The target, an SIS domain-containing protein from Fusobacteriaceae: MIDINYICKKHKLTILEKTILEFIVQNIQNKKKISIRNVALENFTSTSVIYKCMSKIGYSSYSNFIYFLKINNNSLISKDYSFEENESFKKAINLLKKNKDKLFMFTSTGIANNISSYMNERLALLGIRSISNSHIQLLENYFSKDIILITLSQSGETESVIDILKIATKNKIRSLSFIGKKDTTIENLSDISLISTNDIFFADVITIFEEILKRI

The starting minibinder: MPKDYDAMTREELELAYREASDELIIVLFEMAESEGRGENSPELQAEYREAAREFFEVRDALRR

Computed backbone of the complex, before any changes:
């Protein structure tokens, strides 16, 4: 559990800022609303004040702070079904477990960029080196043997992801792709594909990724 | 509640984008937690759809 008193002393937070943090922690524990707009409303303040508080305590965004609290509260969860019988899930665990010393590069667009950013922060907290989108030049030089590619595409047909996977394949860079549809170009180009065809694809990606991280 | 993005300054749109992005990610975390408890929440699914709609509207406004 986060030590609010320590954070408040370390960063010299105001009484309002302390109240906001206590409110957020209580709401996470009690499974109440934690949207930034609701937190601002209930504490008679603005979202700008909350963003300034997040920056003051070292977080780049409100959602990154919430994610950190949920991990430390053990509230991000495993599903009730077994992953052990899923061959692609087992391959994904093995890929990460055997390659913790490699650089993990994320490739995604749109909403998936937000998920990639979350995944990047999660790996960093585990001491695994990773970078987000926009560093595709690394795929074509002498560092390529030290790279593992992770991609996210709900359609399985995102052109920029396809282009990067073609480069990865040419340079024998191993890849893991989270895909929202079967029988796609990205599935064909990827070494390992984790496919979720339900309406909540991005929530499934979060869940599956956390289950992988529990096992590595 | 819809916002009039055409009346916003660039700075107001950028804040709206940060807010929309954070709201979307938080509802996704809540959905992931609900699934782990074996719960189906039509309310969270509706919140996700509204958060996604707002995110893309703000993003489109920033591109204009």
């Amino acid at each position: 559990m986060i030590d609010i008193n320590y954070i408040c002393k370390k960063h010299k937070l105001t009484i309002l800022e302390k109240t906001i943090l206590e409110f957020i922690v209580q709401n996470i524990q009690n499974k109440k609303k934690i949207s930034i707009r609701n937190v601002a409303l209930e504490n008679f303040t603005s979202t700008s004040v909350i963003y300034k508080c997040m920056s003051k305590i070292g977080y780049s965004s409100y959602s990154n702070f919430i994610y950190f609290l949920k991990i430390n509260n053990n509230s991000l969860i495993s599903k009730d079904y077994s992953f052990e019988e899923n061959e692609s899930f087992k391959k994904a665990i093995n890929l990460l477990k055997k390659n913790k010393d490699k650089l993990f590069m994320f490739t995604s667009t749109g909403i998936a960029n937000n998920i990639s950013s979350y995944m990047n922060e999660r790996l960093a907290l585990l001491g695994i080196r990773s970078i987000s989108n926009s560093h595709i030049q690394l795929l074509e030089n002498y560092f390529s043997k030290d790279i593992i590619l992770i991609t996210l595409s709900q359609s399985g047909e995102t052109e920029s992801v396809i282009d990067i996977l073609k480069i990865a394949t040419k340079n024998k860079i191993r890849s893991l792709s989270f895909i929202g549809k079967k029988d796609t170009t990205i599935e064909n180009l990827s070494d390992i594909s984790l496919i979720s065809t339900n309406d909540i694809f991005f929530a499934d990606v979060i869940t599956i990724f956390e289950e992988i991280l529990k096992r590595i | 509640m819809p916002k009039d993005y055409d009346a916003m300054t660039r700075e107001e749109l950028e804040l709206a984008y940060r807010e929309a992005s954070d709201e979307l990610i938080i509802v996704l975390f809540e959905m992931a937690e609900s699934e782990g408890r074996g719960e189906n929440s039509p309310e969270l699914q509706a919140e996700y759809r509204e958060a996604a709609r707002e995110f893309f509207e703000v993003r489109d406004a920033l591109r204009r």

The site is mostly helical. The binder's first helix initially lies across the target's Arg37, Tyr51, Tyr62, Ser63 and Lys70. Every structure here, and every gain, loss or tie in binding, is a computational estimate rather than a measurement.

## Variant 1

Problem: With arginine in place of Leu15, lysine in place of Leu28 and valine in place of Ala32, does predicted binding fall?

Solution: Yes, it falls, and no reliable pose emerges. All three lie in the first helix. Leu15 originally rests on the target's Tyr51, and Leu28 on its Ile115 and Ile206, while Ala32 has no steady partner. Burying lysine among isoleucines is a plausible cost.

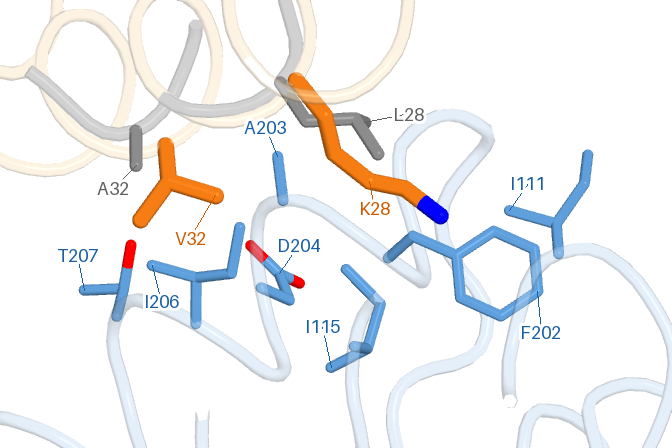
Lys28 and Val32 overlaid on the earlier pose near target Ile115 and Ile206, with old side chains gray, new ones orange and target residues blue. In every panel, a dashed line is a polar contact in that particular model; only those that persist from model to model count as bonds in the text.

## Variant 2

Problem: Should phenylalanine in place of Arg18 and glutamate in place of Ala32 leave predicted binding intact, or change it?

Solution: They change it for the worse, leaving the pose uncertain. Arg18 packs against the target's Tyr51 and hydrogen-bonds to it through the backbone. Phenylalanine may fit poorly there, or glutamate may bring charge too near hydrophobic target residues.

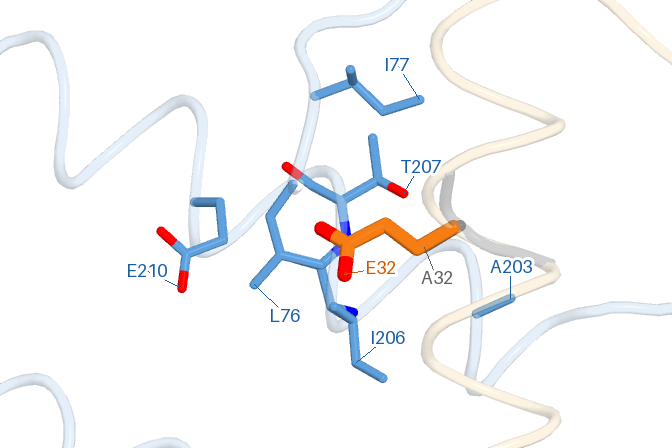
Glu32 overlaid on the earlier pose near target Leu76, Ala203 and Ile206.

## Variant 3

Problem: Is arginine in place of Lys3, with isoleucine in place of Leu15 and asparagine in place of Gln45, a predicted help or a liability?

Solution: Neither; it is about neutral. Loop position 3 stays positive near the target's Arg37, and position 45, in the second helix, still lacks a partner. Ile15 loses the packing on the target's Tyr51, suggesting that contact is dispensable.

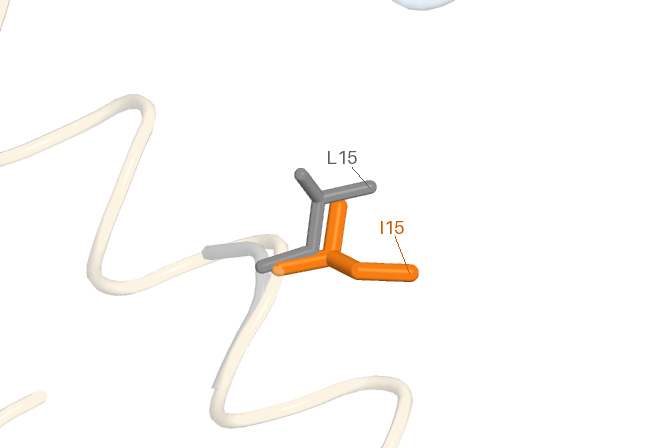
Isoleucine in place of Leu15, with the old binder overlaid on the new pose and no target residue near enough to draw.

## Variant 4

Problem: Do glutamine in place of both Ile26 and Phe29, and tryptophan in place of Arg59, affect predicted binding?

Solution: They seem to: it weakens, with no dependable pose. In the first helix, Ile26 nestles among the target's Ile34, Tyr62, Ser63 and Ile66, and Phe29 meets its Tyr67 and Ile206. Polar amides probably suit these largely greasy surfaces poorly. Arg59 has no steady contact to lose.

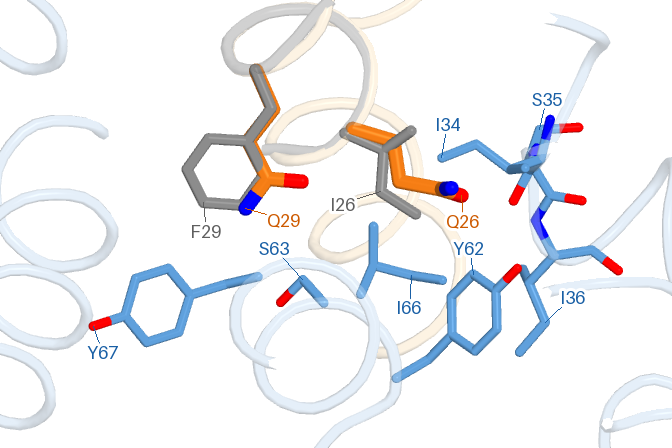
Gln26 and Gln29 overlaid on the earlier pose near target Ile34, Tyr62, Ile66 and Tyr67.

## Variant 5

Problem: Is the variant with tyrosine in place of Phe56 predicted to bind worse than the starting design?

Solution: No, better, and it becomes the current lead. Phe56, in the second helix, has no steady contact, whereas tyrosine hydrogen-bonds to the target's Ser117 and packs against its Glu121. The added hydroxyl likely suits this polar patch.

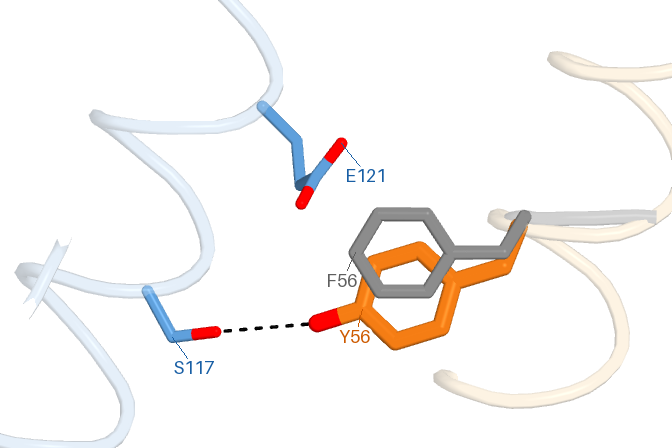
Tyr56 near target Ser117 and Glu121, with the old binder overlaid on the new pose.

## Variant 6

Problem: With valine in place of Leu15, arginine in place of Glu19 and lysine in place of Ala20, does predicted binding drop?

Solution: Yes, it drops. The pose shifts, and Val15 leaves the target's Tyr51. Arg19 loses glutamate's salt bridge to the target's Arg37 and hydrogen bond to its Thr47, while Lys20 puts positive charge beside that arginine. Repulsion is a likely contributor.

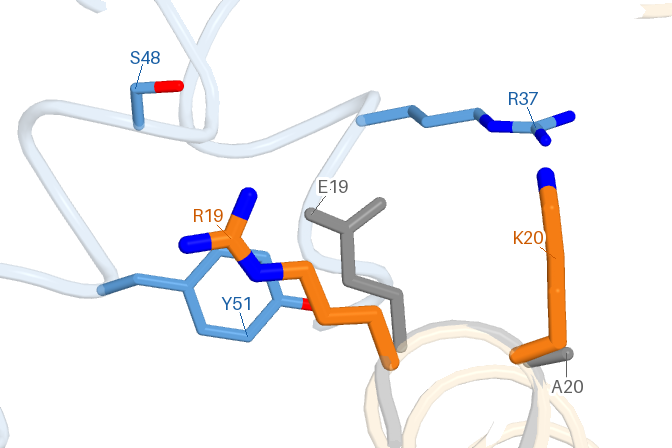
Arg19 and Lys20 near target Arg37, Ser48 and Tyr51, with the old binder overlaid on the new pose.

## Variant 7

Problem: Should tyrosine in place of Arg37 and proline in place of Glu54 preserve predicted binding, or alter it?

Solution: They alter it for the worse, and the pose is unresolved. Tyrosine removes a positive charge near the target's Lys31, which should help. Proline, however, removes Glu54's salt bridge to the target's Arg37 and may kink the second helix.

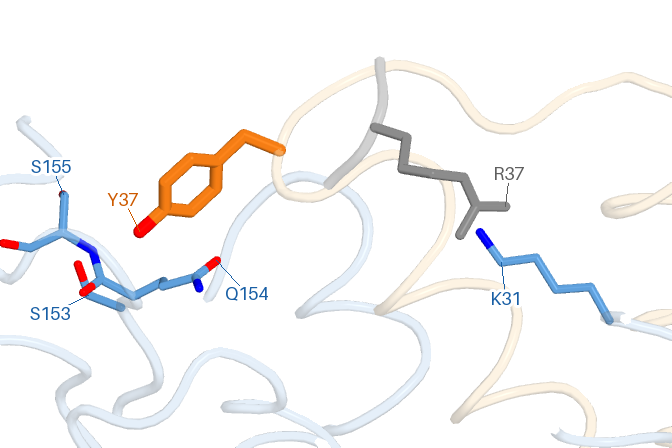
Binder Tyr37 overlaid on the earlier pose near target Lys31 and Gln154.

## Variant 8

Problem: Does valine in place of Ile26, with arginine in place of Gln45, improve predicted binding or hinder it?

Solution: It improves binding in the model, and both substitutions are kept. Valine retains isoleucine's partners, while Arg45 has no steady contact. Nearby, binder Glu23 gains a salt bridge to the target's Arg37, and binder Glu30 hydrogen-bonds to the backbone of its Ile34. The smaller valine may let the helix settle closer.

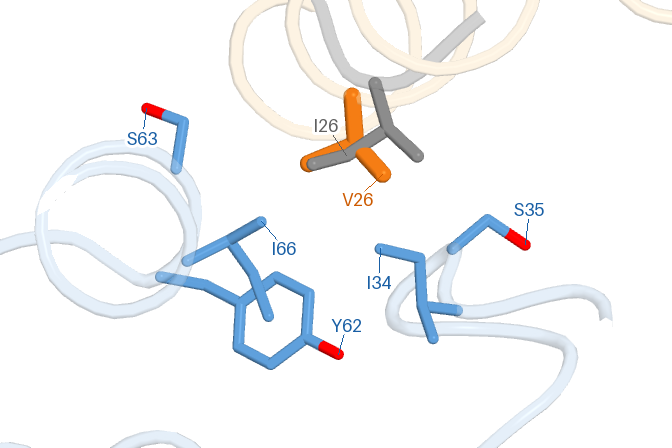
Valine in place of Ile26 beside target Ile34, Tyr62 and Ile66.

## Variant 9

Problem: Do glutamine in place of both Phe29 and Glu33, and histidine in place of Phe55, influence predicted binding?

Solution: They seem to: it weakens sharply, without a trustworthy pose. In the current lead, Phe29 packs among the target's Ile66, Tyr67 and Ile206, Glu33 pairs with its Lys70, and second-helix Phe55 meets its Tyr118 and Glu121. Lost hydrophobic surface and lost charge may both matter.

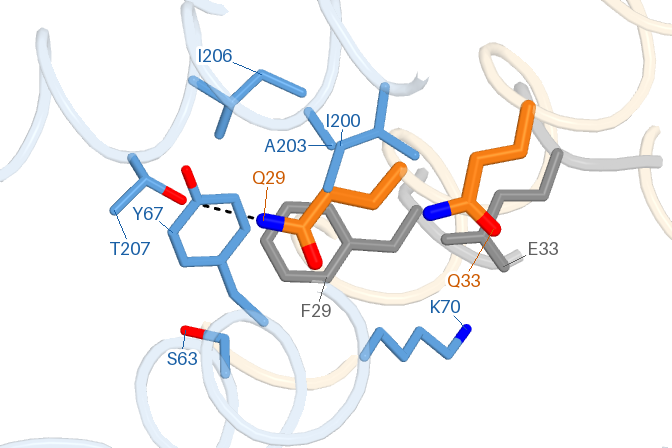
Gln29 and Gln33 near target Tyr67, Lys70 and Ile206.

## Variant 10

Problem: With phenylalanine in place of Glu30, glycine in place of Tyr48 and tyrosine in place of Arg59, is predicted binding worse than the current lead's?

Solution: Yes, far worse, and no pose is convincing. Glu30 hydrogen-bonds to the target's Ile34 backbone. In the second helix, Tyr48 hydrogen-bonds to the target's Asn114, and Arg59 now pairs with its Glu121. The replacements probably forfeit these links, and glycine may loosen the helix.

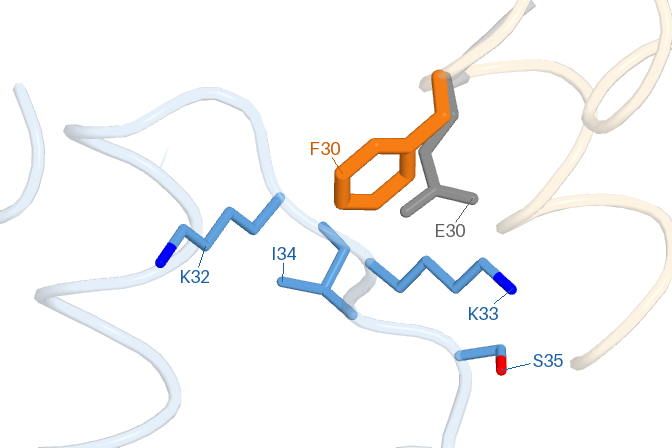
Phe30 overlaid on the earlier pose near target Lys32, Lys33 and Ile34.

## Variant 11

Problem: With serine in place of Met1, methionine in place of Ile25 and valine in place of Ala32, does predicted binding go down?

Solution: No, it rises, making this the current lead. The pose shifts. Flexible Met25 keeps the target's Ser63 and Tyr118 and trades its Ile206 for Asn114 and Ile115. Val32 meets the target's Leu76, Ala203 and Ile206, where alanine touches only Phe202. Terminal position 1 stays unengaged. Fuller hydrophobic packing may explain the gain, so valine is probably not what hurts variant 1.

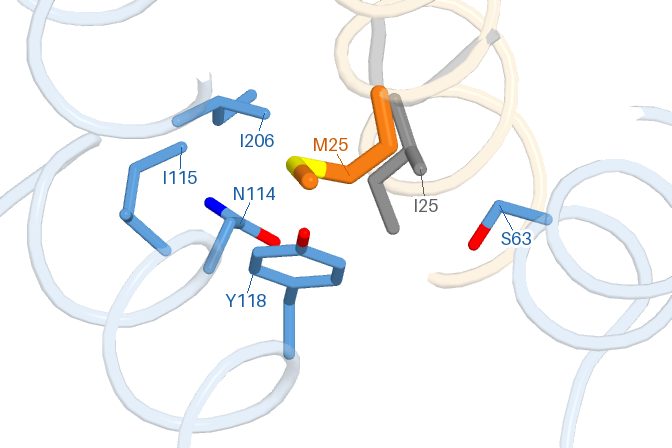
Met25 near target Asn114, Ile115 and Tyr118, with the old binder overlaid on the new pose.

## Variant 12

Problem: Should phenylalanine in place of Met25 and glutamine in place of Phe55 leave predicted binding intact, or change it?

Solution: They change it greatly for the worse, and the binder cannot be placed reliably. A rigid ring may not fit where methionine threads between the target's Ser63 and Tyr118. Glutamine also removes the ring now resting on the target's Gly110, Ile111 and Asn114.

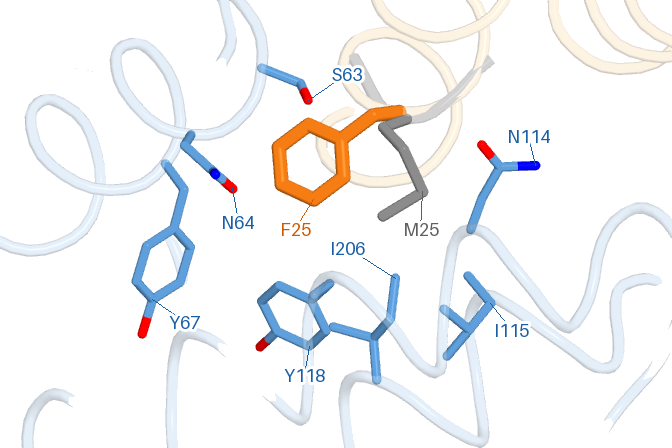
Phe25 overlaid on the earlier pose near target Ser63, Ile115 and Tyr118.

## Variant 13

Problem: Is tryptophan in place of Leu28, with valine in place of Phe29 and asparagine in place of Glu33, a predicted help or a liability?

Solution: A severe liability, leaving the pose in doubt. Tryptophan may crowd leucine's niche by the target's Phe202, Ala203 and Ile206, while valine may underfill the space between its Tyr67 and Tyr118. Asparagine cannot reproduce Glu33's salt bridge to the target's Lys70.

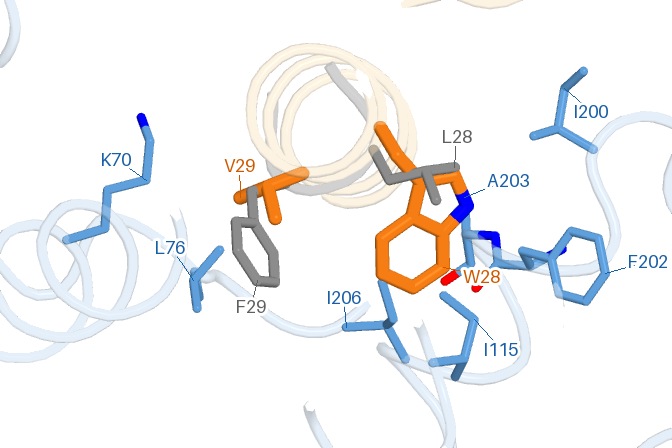
Trp28 and Val29 overlaid on the earlier pose near target Lys70, Phe202 and Ile206.

## Variant 14

Problem: Do arginine in place of Lys3, aspartate in place of Glu23 and tryptophan in place of Phe55 affect predicted binding?

Solution: They seem to: it improves, and all three carry forward. Asp23 forms a salt bridge with the target's Arg37, though binder Glu19 loses its own. Trp55 keeps a ring on the target's Gly110 and Ile111 but leaves its Asn114. Arg3 sits near like charge and belongs to neutral variant 3, making the other two likelier contributors.

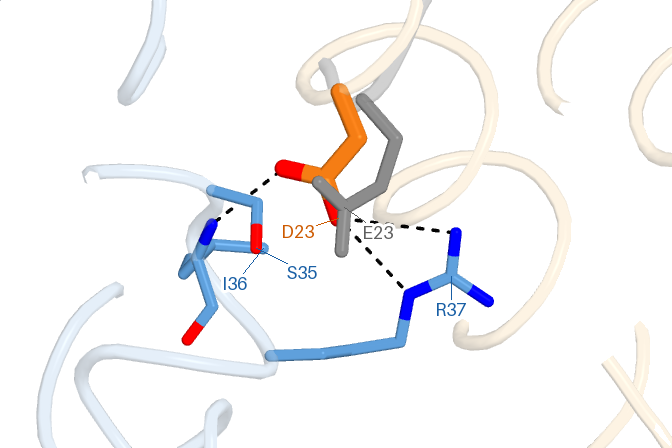
Aspartate in place of Glu23 beside target Ser35, Ile36 and Arg37.

## Variant 15

Problem: With phenylalanine in place of Tyr5, arginine in place of Glu14 and glutamate in place of Gly36, is predicted binding worse than the current lead's?

Solution: Yes, worse. Loop position 5 loses a glancing touch on the target's Arg37, and position 14 stays unengaged. In the first helix, Glu36 adds packing on the target's Ile77 and a hydrogen bond to its Ser78 backbone. These contacts do not explain the decline.

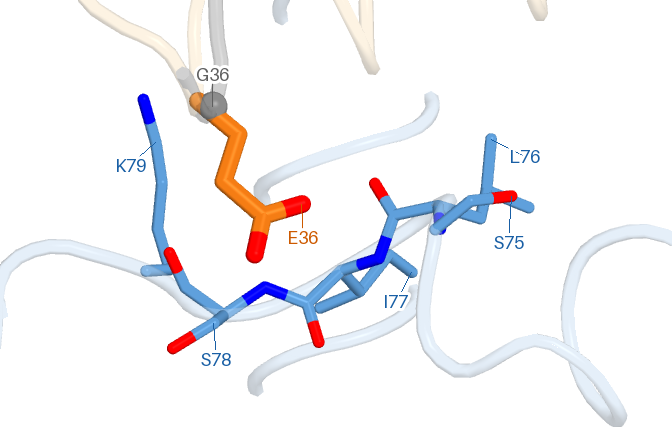
Glutamate in place of Gly36 beside target Ile77, Ser78 and Lys79.

## What the predictions favor

Variant 14 is the best overall, with a confidently modelled interface and far better predicted binding than the start: SPRDYDAMTREELELAYREASDDLMVVLFEMVESEGRGENSPELRAEYREAAREWYEVRDALRR

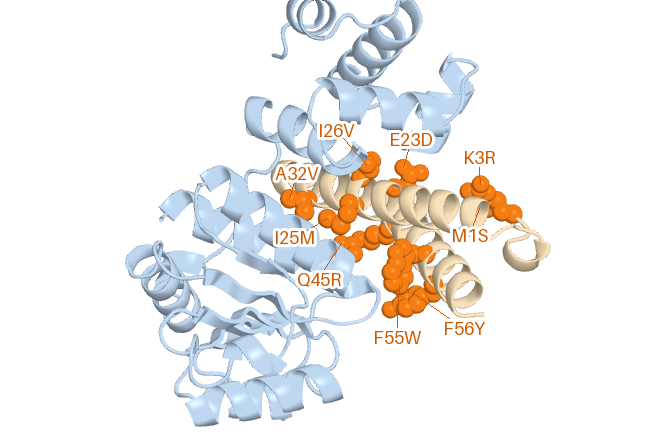
The final complex, with the target pale blue, the binder pale orange and side chains that differ from the start as orange spheres.

Most substitutions come in groups, so individual preferences are inferences. The predictions favor a hydrophobic face on the first helix: Met25, Val26, Leu28, Phe29 and Val32, covering the target's Ile34, Ile66, Tyr67, Ile115, Tyr118 and Ile206. Around it they favor acidic binder residues at 19, 23 and 54 near the target's Arg37, and at 33 for its Lys70. Binder Arg18 and Asp22 hold the target's Tyr51.

On the second helix, they favor a large aromatic at 55 and tyrosine at 56, both finally resting on the target's Ile111, while Arg45 ends up paired with its Asp199. They disfavor polar or charged residues on the hydrophobic face, bulky rings at 25 or 28, positive charge at 19 and 20, and proline or glycine within the second helix.